# Substitutions in a minibinder against PurQ

A cysteine in a loop just past a β-strand is the most distinctive residue of this site on PurQ, a phosphoribosylformylglycinamidine synthase subunit from Alphaproteobacteria. The sequence shown may be a single domain of the protein.

Target: MQYLGFLFGDYLRVGAIAANSPICNSIISHAERGGYIVGICNGFQILTETGLLPGALLRNSGLKYICKTVDLNVETANSIFTNKYNLSNVIRLPIAHHDGNYNADVSDIEKMRDQDLIAFSYCDNPNGSIENIAGILSSNRRVLGMMPHPERASEKAHGNLDGVGFFKGLVEAVSTT

Starting minibinder, 63 residues: RKIKDLEDKLLIVMTLTPVDPDPDEEDDDDYLKIYPDPEKDDNTRIFEFKLNGERYRATVIVV

Here is the predicted structure of the unmutated complex.
């Protein structure tokens, strides 16, 4: 592996290059100060490349761009990102990506299950993500990476408000403490 | 009217689509808006939303 091994292969070039940039340094610095971080879609990919979250996002298993609304399970309510949802609910959020196929080592998956760090999972897996994982938390629960777009299901004009609970919980927790 | 700044506590990292519907703001409606910060580079945006009559602002890093 050459000195550019941080790139994890050709399809990760932009993300890994960003990992050594002022932008990624700002993200890492925010996390080190104990700040909360949400990475959505490409933002999730950046968080895995910085090492703030485990795993990697790979090309979709069907090798196609996917743009649709998907059904998601909420896997934990023990986070500021999920505590406005009921665990028995299925929420609907849009996805739009070519590289949404989440993959992680077995040991990372076991750790995430043991520590309740899987936040969202696909009801019908659209992209090949291991264990149907759609979103994960860091060990300190202050960093969330997710492929679905809650910001596109948070206003009347979107026709779907299932993302509203996400933003309400996030802001209430952060602004009151 | 003051906007609560969450910049020190919350960071959002995302890609923006080229076209987002921007519904008209009504007097008492909650909203979510993402728009450029004229004082910062092209890689940042302001995430502003209104919840129960209060407005919040956080940083979006566009990737």
């Amino acid at each position: 592996m050459q000195y550019l091994g941080f790139l994890f292969g050709d399809y990760l070039r932009v993300g890994a290059i960003a990992a050594n940039s002022p932008i990624c340094n700002s993200i890492i610095s925010h996390a080190e100060r104990g700040g909360y971080i949400v990475g959505i879609c490409n933002g999730f990919q950046i968080l895995t490349e910085t090492g703030l979250l485990p795993g990697a996002l790979l090309r979709n298993s069907g090798l196609k761009y996917i743009c649709k609304t998907v059904d998601l399970n909420v896997e934990t309510a023990n986070s500021i990102f999920t505590n406005k949802y009921n665990l028995s609910n299925v929420i609907r959020l849009p996805i739009a990506h070519h590289d949404g196929n989440y993959n992680a080592d077995v040991s990372d998956i076991e750790k995430m299950r043991d520590q309740d760090l899987i936040a969202f999972s696909y009801c019908d897996n659209p992209n090949g993500s291991i264990e149907n994982i759609a979103g994960i938390l860091s060990s300190n629960r202050r960093v969330l990476g997710m492929m679905p777009h809650p910001e596109r299901a948070s206003e009347k004009a979107h026709g779907n408000l299932d993302g509203v609970g996400f933003f309400k919980g996030l802001v209430e927790a952060v602004s009151t403490t | 009217r003051k906007i609560k700044d969450l910049e020190d506590k919350l960071l959002i990292v995302m890609t923006l689509t080229p076209v987002d519907p921007d519904p008209d703001e009504e007097d008492d409606d909650d909203y979510l808006k993402i728009y450029p910060d004229p004082e910062k580079d092209d890689n940042t945006r302001i995430f502003e939303f209104k919840l129960n009559g209060e407005r919040y602002r956080a940083t979006v890093i566009v990737v």

Every structure and outcome here comes from computational prediction, with no assay behind it. Each trial alters the binder and is compared with the parent, meaning the best design so far.

Trial 1. Once p.Leu10Tyr is introduced, the design is predicted to become a weaker binder. An aliphatic side chain in its first strand gives way to a larger aromatic one. Neither version is reliably placed on the target, so contacts cannot explain the loss.

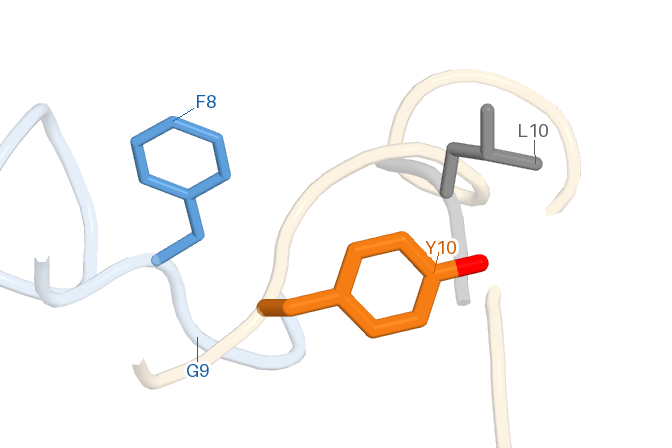
The p.Leu10Tyr site near target Phe8 and Gly9, with the parent overlaid on the new pose, the old side chain gray, the new orange and target residues blue. Dashes in these pictures mark polar contacts in a single prediction; a bond that most other predictions lack is treated as absent in the text.

Trial 2. With p.Leu11Glu, the modelled association seems to deteriorate. Placement remains uncertain, but the first strand may prefer a hydrophobic residue to a charge here.

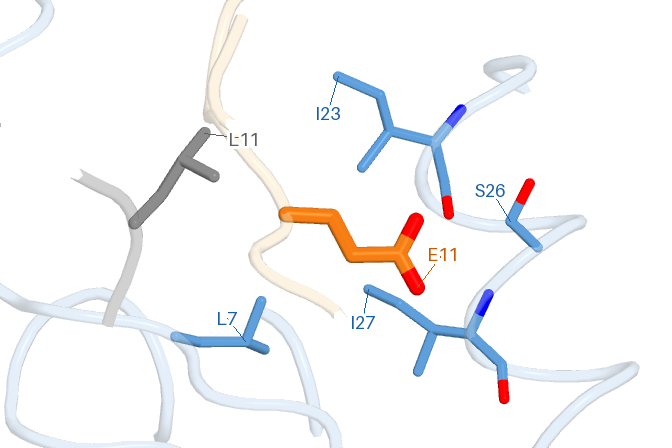
The p.Leu11Glu site near target Leu7, Ile23, Ser26 and Ile27, with the parent overlaid on the new pose.

Trial 3. Bearing p.Leu6Gln, the binder is predicted to bind less strongly. A loop leucine becomes a polar amide, and lost hydrophobicity is a possible cause, though neither pose is dependable.

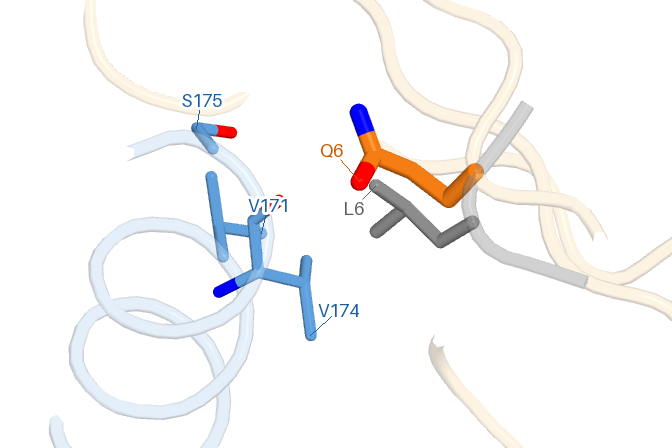
The p.Leu6Gln site near target Val171, Val174 and Ser175.

Trial 4. Once p.Ile12Gln is introduced, predicted binding weakens. There are no trustworthy contacts to compare, but β-branched isoleucine may suit the first strand better than glutamine does.

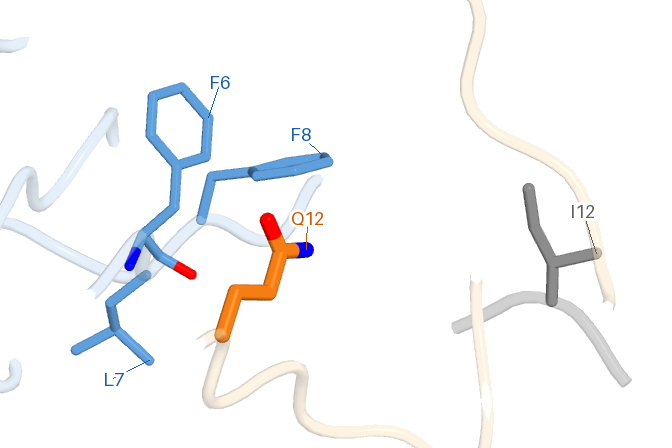
The p.Ile12Gln site near target Phe6, Leu7 and Phe8, with the parent overlaid on the new pose.

Trial 5. With p.Lys9Arg, the computed association seems to worsen. This loop position keeps its positive charge, and with both poses uncertain, the loss is unexplained.

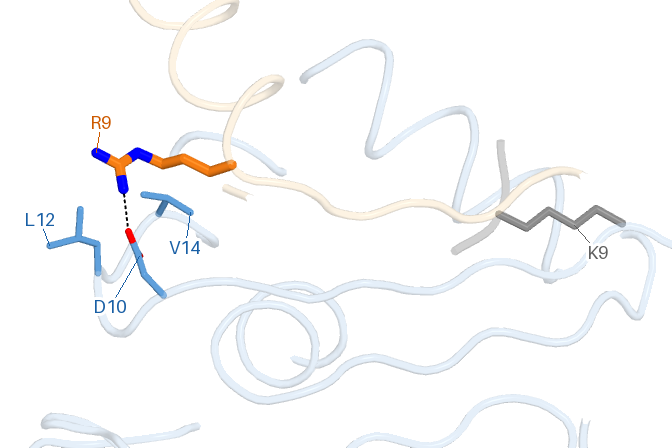
The p.Lys9Arg site near target Asp10, Leu12 and Val14, with the parent overlaid on the new pose.

Trial 6. Bearing p.Tyr56Met/p.Ile61Met/p.Val63Asn, the binder is expected to bind less strongly. Two flexible methionines enter the fourth strand and the last residue turns polar. Their effects cannot be separated, docking stays unsettled, and the starting design remains the parent.

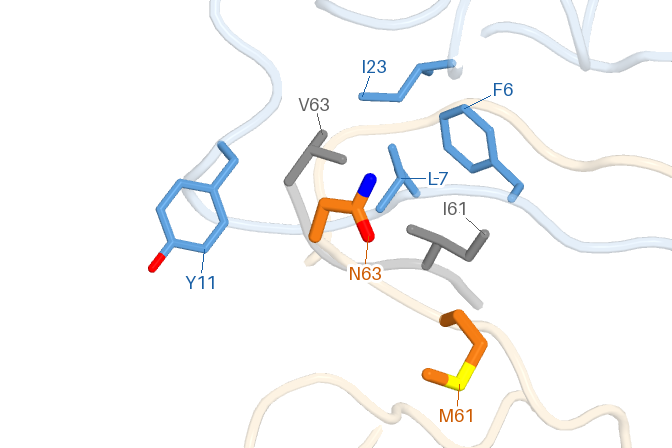
The p.Ile61Met/p.Val63Asn sites near target Phe6, Leu7, Tyr11 and Ile23, with the parent overlaid on the new pose.

Trial 7. Once p.Leu51Ile is introduced, the design is predicted to become a tighter binder. A credible pose now emerges, with binder Ile51, in the third strand, resting against Lys168 and Val171 of a target helix. Branching closer to the backbone may steady the strand or fit the helix better. This variant becomes the parent.

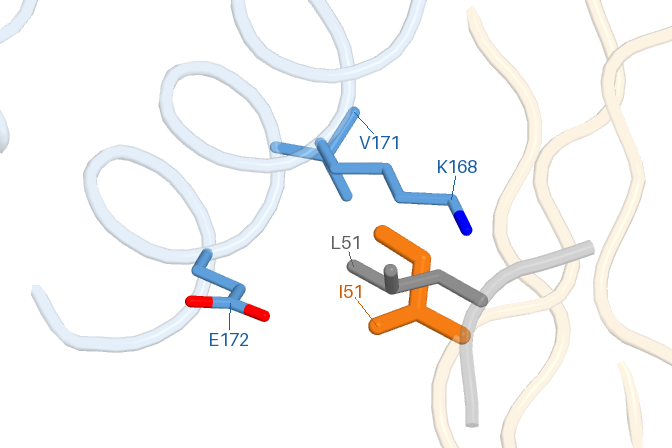
The p.Leu51Ile site near target Lys168, Val171 and Glu172.

Trial 8. With p.Pro21Glu/p.Leu32Val/p.Glu48Ser, the modelled association seems to deteriorate sharply. In the parent, Leu32 lies against target Val164 and Phe167, while binder Pro21 and Glu48 make no lasting target contact. The variant loses its defined pose. Shortening Leu32 is a plausible cause, but this trial does not isolate it.

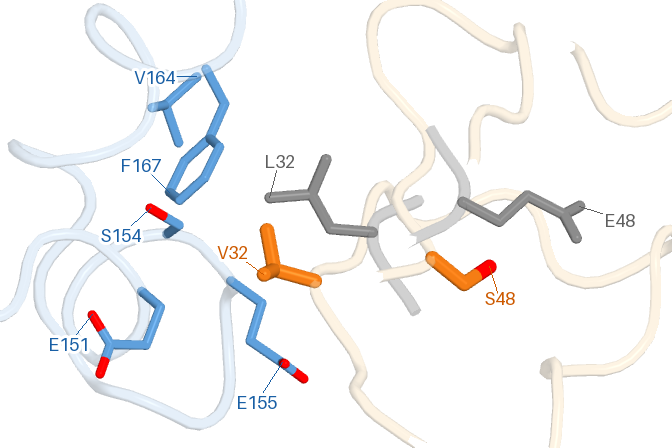
The p.Leu32Val/p.Glu48Ser sites with target Glu151, Ser154, Glu155, Val164 and Phe167.

Trial 9. Bearing p.Lys33Arg, the binder is predicted to bind far less strongly. Its placement becomes unreliable, although Lys33, in its second strand, has no consistent target partner and the charge is conserved. Contacts do not account for this.

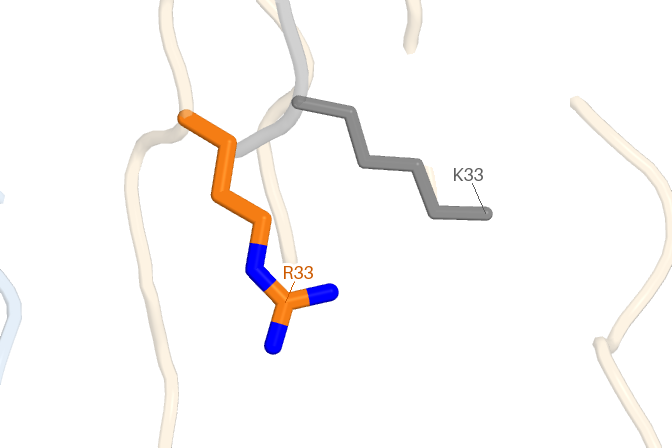
The p.Lys33Arg variant overlaid on the parent's pose, with no target residue near enough to draw.

Trial 10. Once p.Leu32Val is introduced alone, predicted binding weakens. The pose again becomes uncertain, perhaps because the shorter valine cannot reproduce leucine's fit against target Val164 and Phe167. The loss is milder than in trial 8, suggesting that the other substitutions there add to the damage.

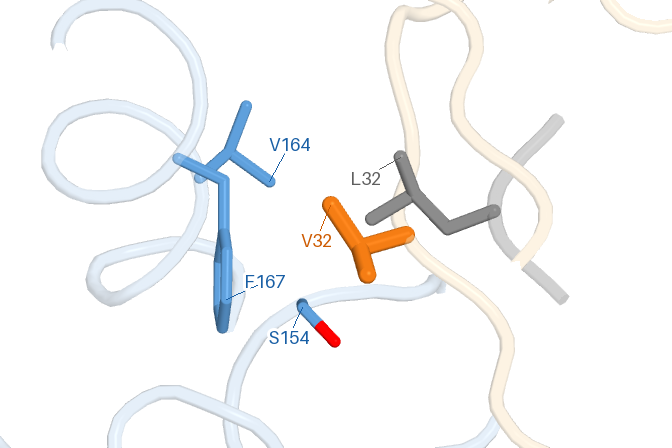
The p.Leu32Val site near target Ser154, Val164 and Phe167.

Trial 11. With p.Lys9Ile/p.Leu10Ser/p.Ile12Val, the computed association seems to worsen greatly. In the parent, Lys9 shares a backbone hydrogen bond with target Tyr36 and leans on target Val174. Binder Leu10 sits against target Tyr36 and Leu170, and binder Ile12 grazes target Val38, Ile40 and Phe167. The variant has no dependable pose, possibly because it strips hydrophobic support from the strand pairing, though no single substitution can be blamed.

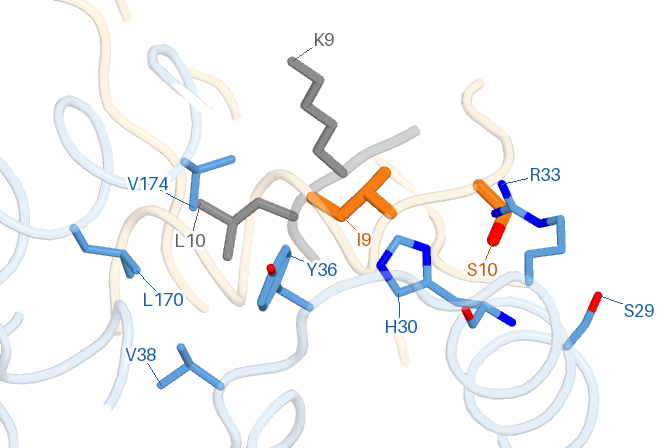
The p.Lys9Ile/p.Leu10Ser sites overlaid on the parent's pose, near target His30, Tyr36, Val38, Leu170 and Val174.

Trial 12. Bearing p.Asp30Asn, the binder is predicted to bind far more strongly. Asp30, in its second strand, forms a salt bridge with target Lys168, whereas neutral Asn30 has no persistent target contact. Losing a bridge does not explain the gain, although removing a charge from a very acidic stretch might help the binder's own fold. This variant becomes the parent.

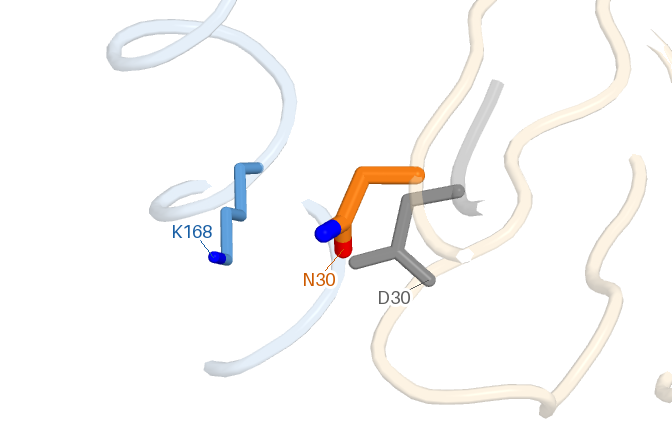
The p.Asp30Asn site with target Lys168.

Trial 13. Once p.Ile61Leu is introduced, the design is expected to become a much weaker binder. Its Ile61 sits firmly against target Ile23, while leucine only brushes target Ile23, Ser26 and Ile27. Moving the branch apparently loosens the fit to this helix, at a cost in this parent.

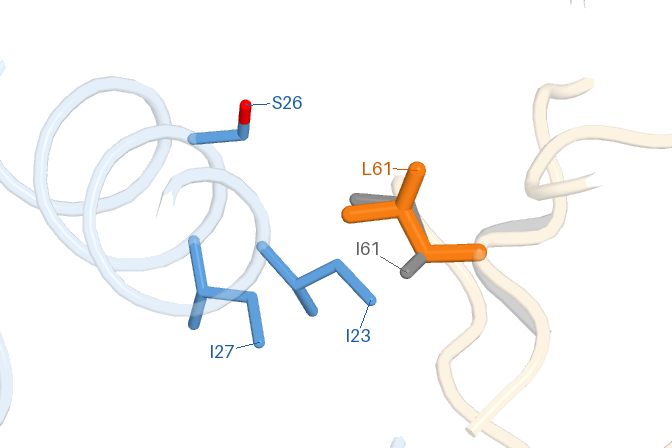
The p.Ile61Leu site near target Ile23, Ser26 and Ile27.

Trial 14. With p.Leu32Val, now in the Asn30 parent, the modelled association seems to deteriorate steeply. Valine keeps leucine's contact with target Phe167, adds target Glu151 and Ser154, and hydrogen-bonds through its backbone to target Glu155. Binder Lys9, Thr17 and Ile51 also gain contacts, but binder Leu6 leaves target Val171 and binder Leu11 leaves target Ile37. The binder may be shifting into a poorer fit despite the added contacts.

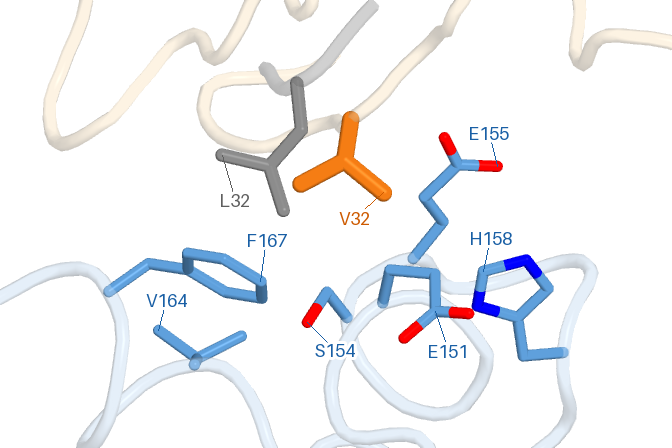
The p.Leu32Val site near target Glu151, Ser154, Glu155, His158, Val164 and Phe167.

Trial 15. Bearing p.Thr15Asp/p.Glu26Asn/p.Leu32Val, the binder is predicted to bind less strongly. Its position 15 trades a hydrogen bond to target Asn42 for packing there, and its position 26 has no stable target contact either way. Binder Val32 again reaches target Glu151, Glu155 and Phe167. The loss is smaller than with valine alone, so one or both loop substitutions may partly compensate.

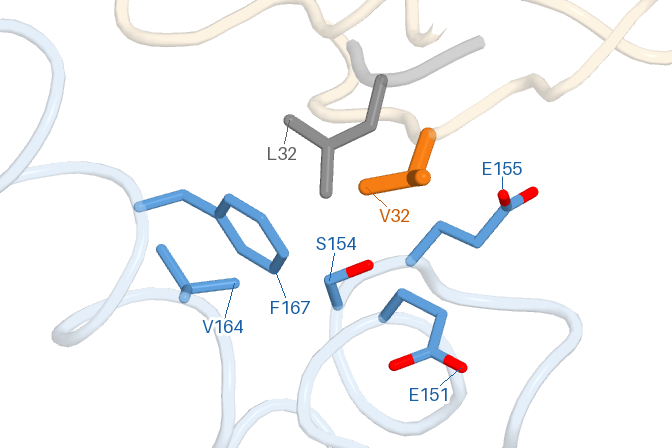
The p.Leu32Val site near target Glu151, Ser154, Glu155, Val164 and Phe167.

Trial 16. Once p.Ile12Val is introduced, predicted binding becomes much weaker. Both side chains skim target Val38 and Ile40, but valine loses a light touch on target Phe167. Such faint contacts hardly explain so large a loss; the missing carbon may fill space where the binder's core meets the interface.

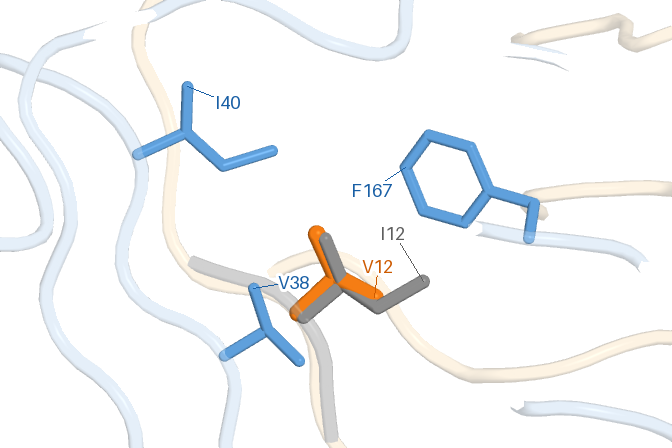
The p.Ile12Val site near target Val38, Ile40 and Phe167.

Trial 17. With p.Leu6Gly, the computed association seems to fall off sharply. Binder Leu6 rests on target Val171 and Ser175, and with glycine the pose is no longer reliable. Together with trial 3, this suggests that the loop needs a hydrophobic anchor.

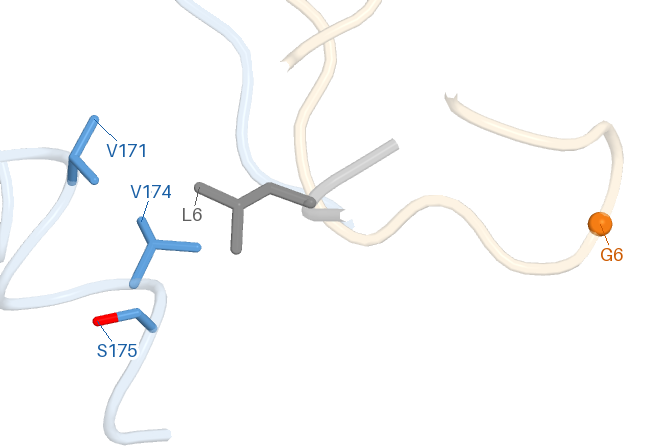
The p.Leu6Gly variant overlaid on the parent's pose, near target Val171, Val174 and Ser175.

Trial 18. Bearing p.Thr15Asp/p.Leu16Pro/p.Ile61Leu, the binder is predicted to bind more strongly. Where its Thr15 hydrogen-bonds to target Asn42, Asp15 nestles against target Cys41 and Asn42 and bonds to the latter's backbone. Binder Pro16 keeps leucine's glancing contact with target Arg152 and also brushes Asn42. Binder Leu61 again loosens its hold on target Ile23, but binder Val63 now packs there and makes a backbone hydrogen bond to target Asn42. Binder Leu11 loses target Ile37. Proline may stiffen the loop, and Val63 may cover for Leu61, but no substitution earns the credit alone. All three are carried forward.

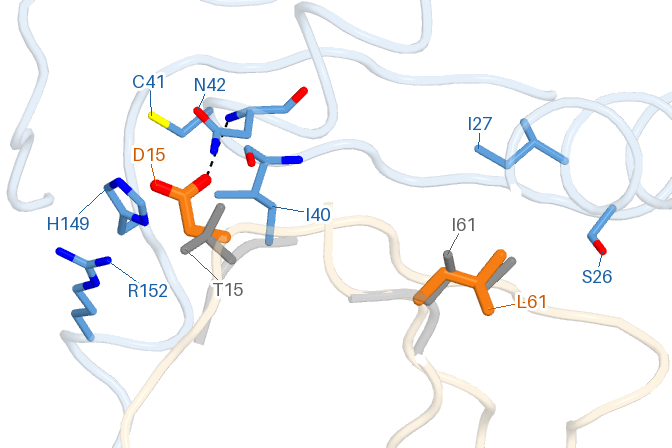
The p.Thr15Asp/p.Ile61Leu sites with target Ser26, Ile27, Ile40, Cys41, Asn42, His149 and Arg152.

Trial 19. Once p.Phe49Met is introduced, the design is predicted to become a tighter binder. Phe49, in its third strand, contacts target Val164, Phe167, Lys168 and Val171. Methionine keeps only Phe167 and Lys168, while binder Met14 gains packing against target Ile40. The slimmer, flexible side chain may let the sheet settle more closely. This substitution is kept.

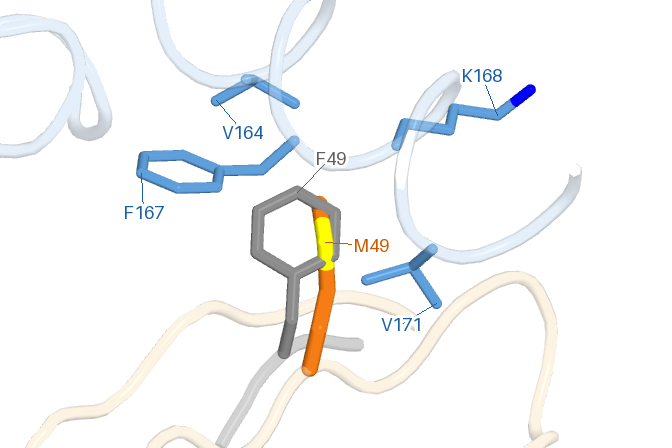
The p.Phe49Met site near target Val164, Phe167, Lys168 and Val171.

The best design is that of trial 19, carrying p.Thr15Asp/p.Leu16Pro/p.Asp30Asn/p.Phe49Met/p.Leu51Ile/p.Ile61Leu. It is predicted to bind far better than the start, with a confidently modelled interface.

Final sequence: RKIKDLEDKLLIVMDPTPVDPDPDEEDDDNYLKIYPDPEKDDNTRIFEMKINGERYRATVLVV

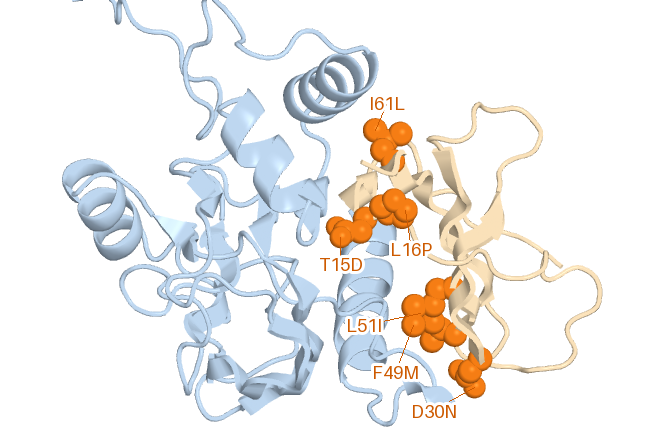
The whole final complex, with the target pale blue, the binder pale orange and side chains that differ from the start as orange spheres.

The predictions favor a binder that pairs a strand with the target's and flanks it with hydrophobic side chains. Binder Lys9, Leu11 and Val13 supply backbone hydrogen bonds along target Tyr36, Val38 and Ile40, supported by packing from binder Leu10, Ile12 and Met14. Against the target helix bearing Phe167 and Val171, the favored binder residues are leucine at 6 and 32, flexible methionine at 49 and β-branched isoleucine at 51, alongside aromatic Phe47 and Tyr56. At the target's Cys41 loop, binder Asp15 and Pro16 are favored as a set with Leu61, while binder Val63 covers target Ile23.

The predictions disfavor shortening binder positions 6, 12 and 32, placing polar residues at 6, 11 or 12, tyrosine at 10, arginine at 9 or 33, and leucine at 61 on its own. At binder position 30 they prefer neutral asparagine to aspartate, even at the price of a salt bridge.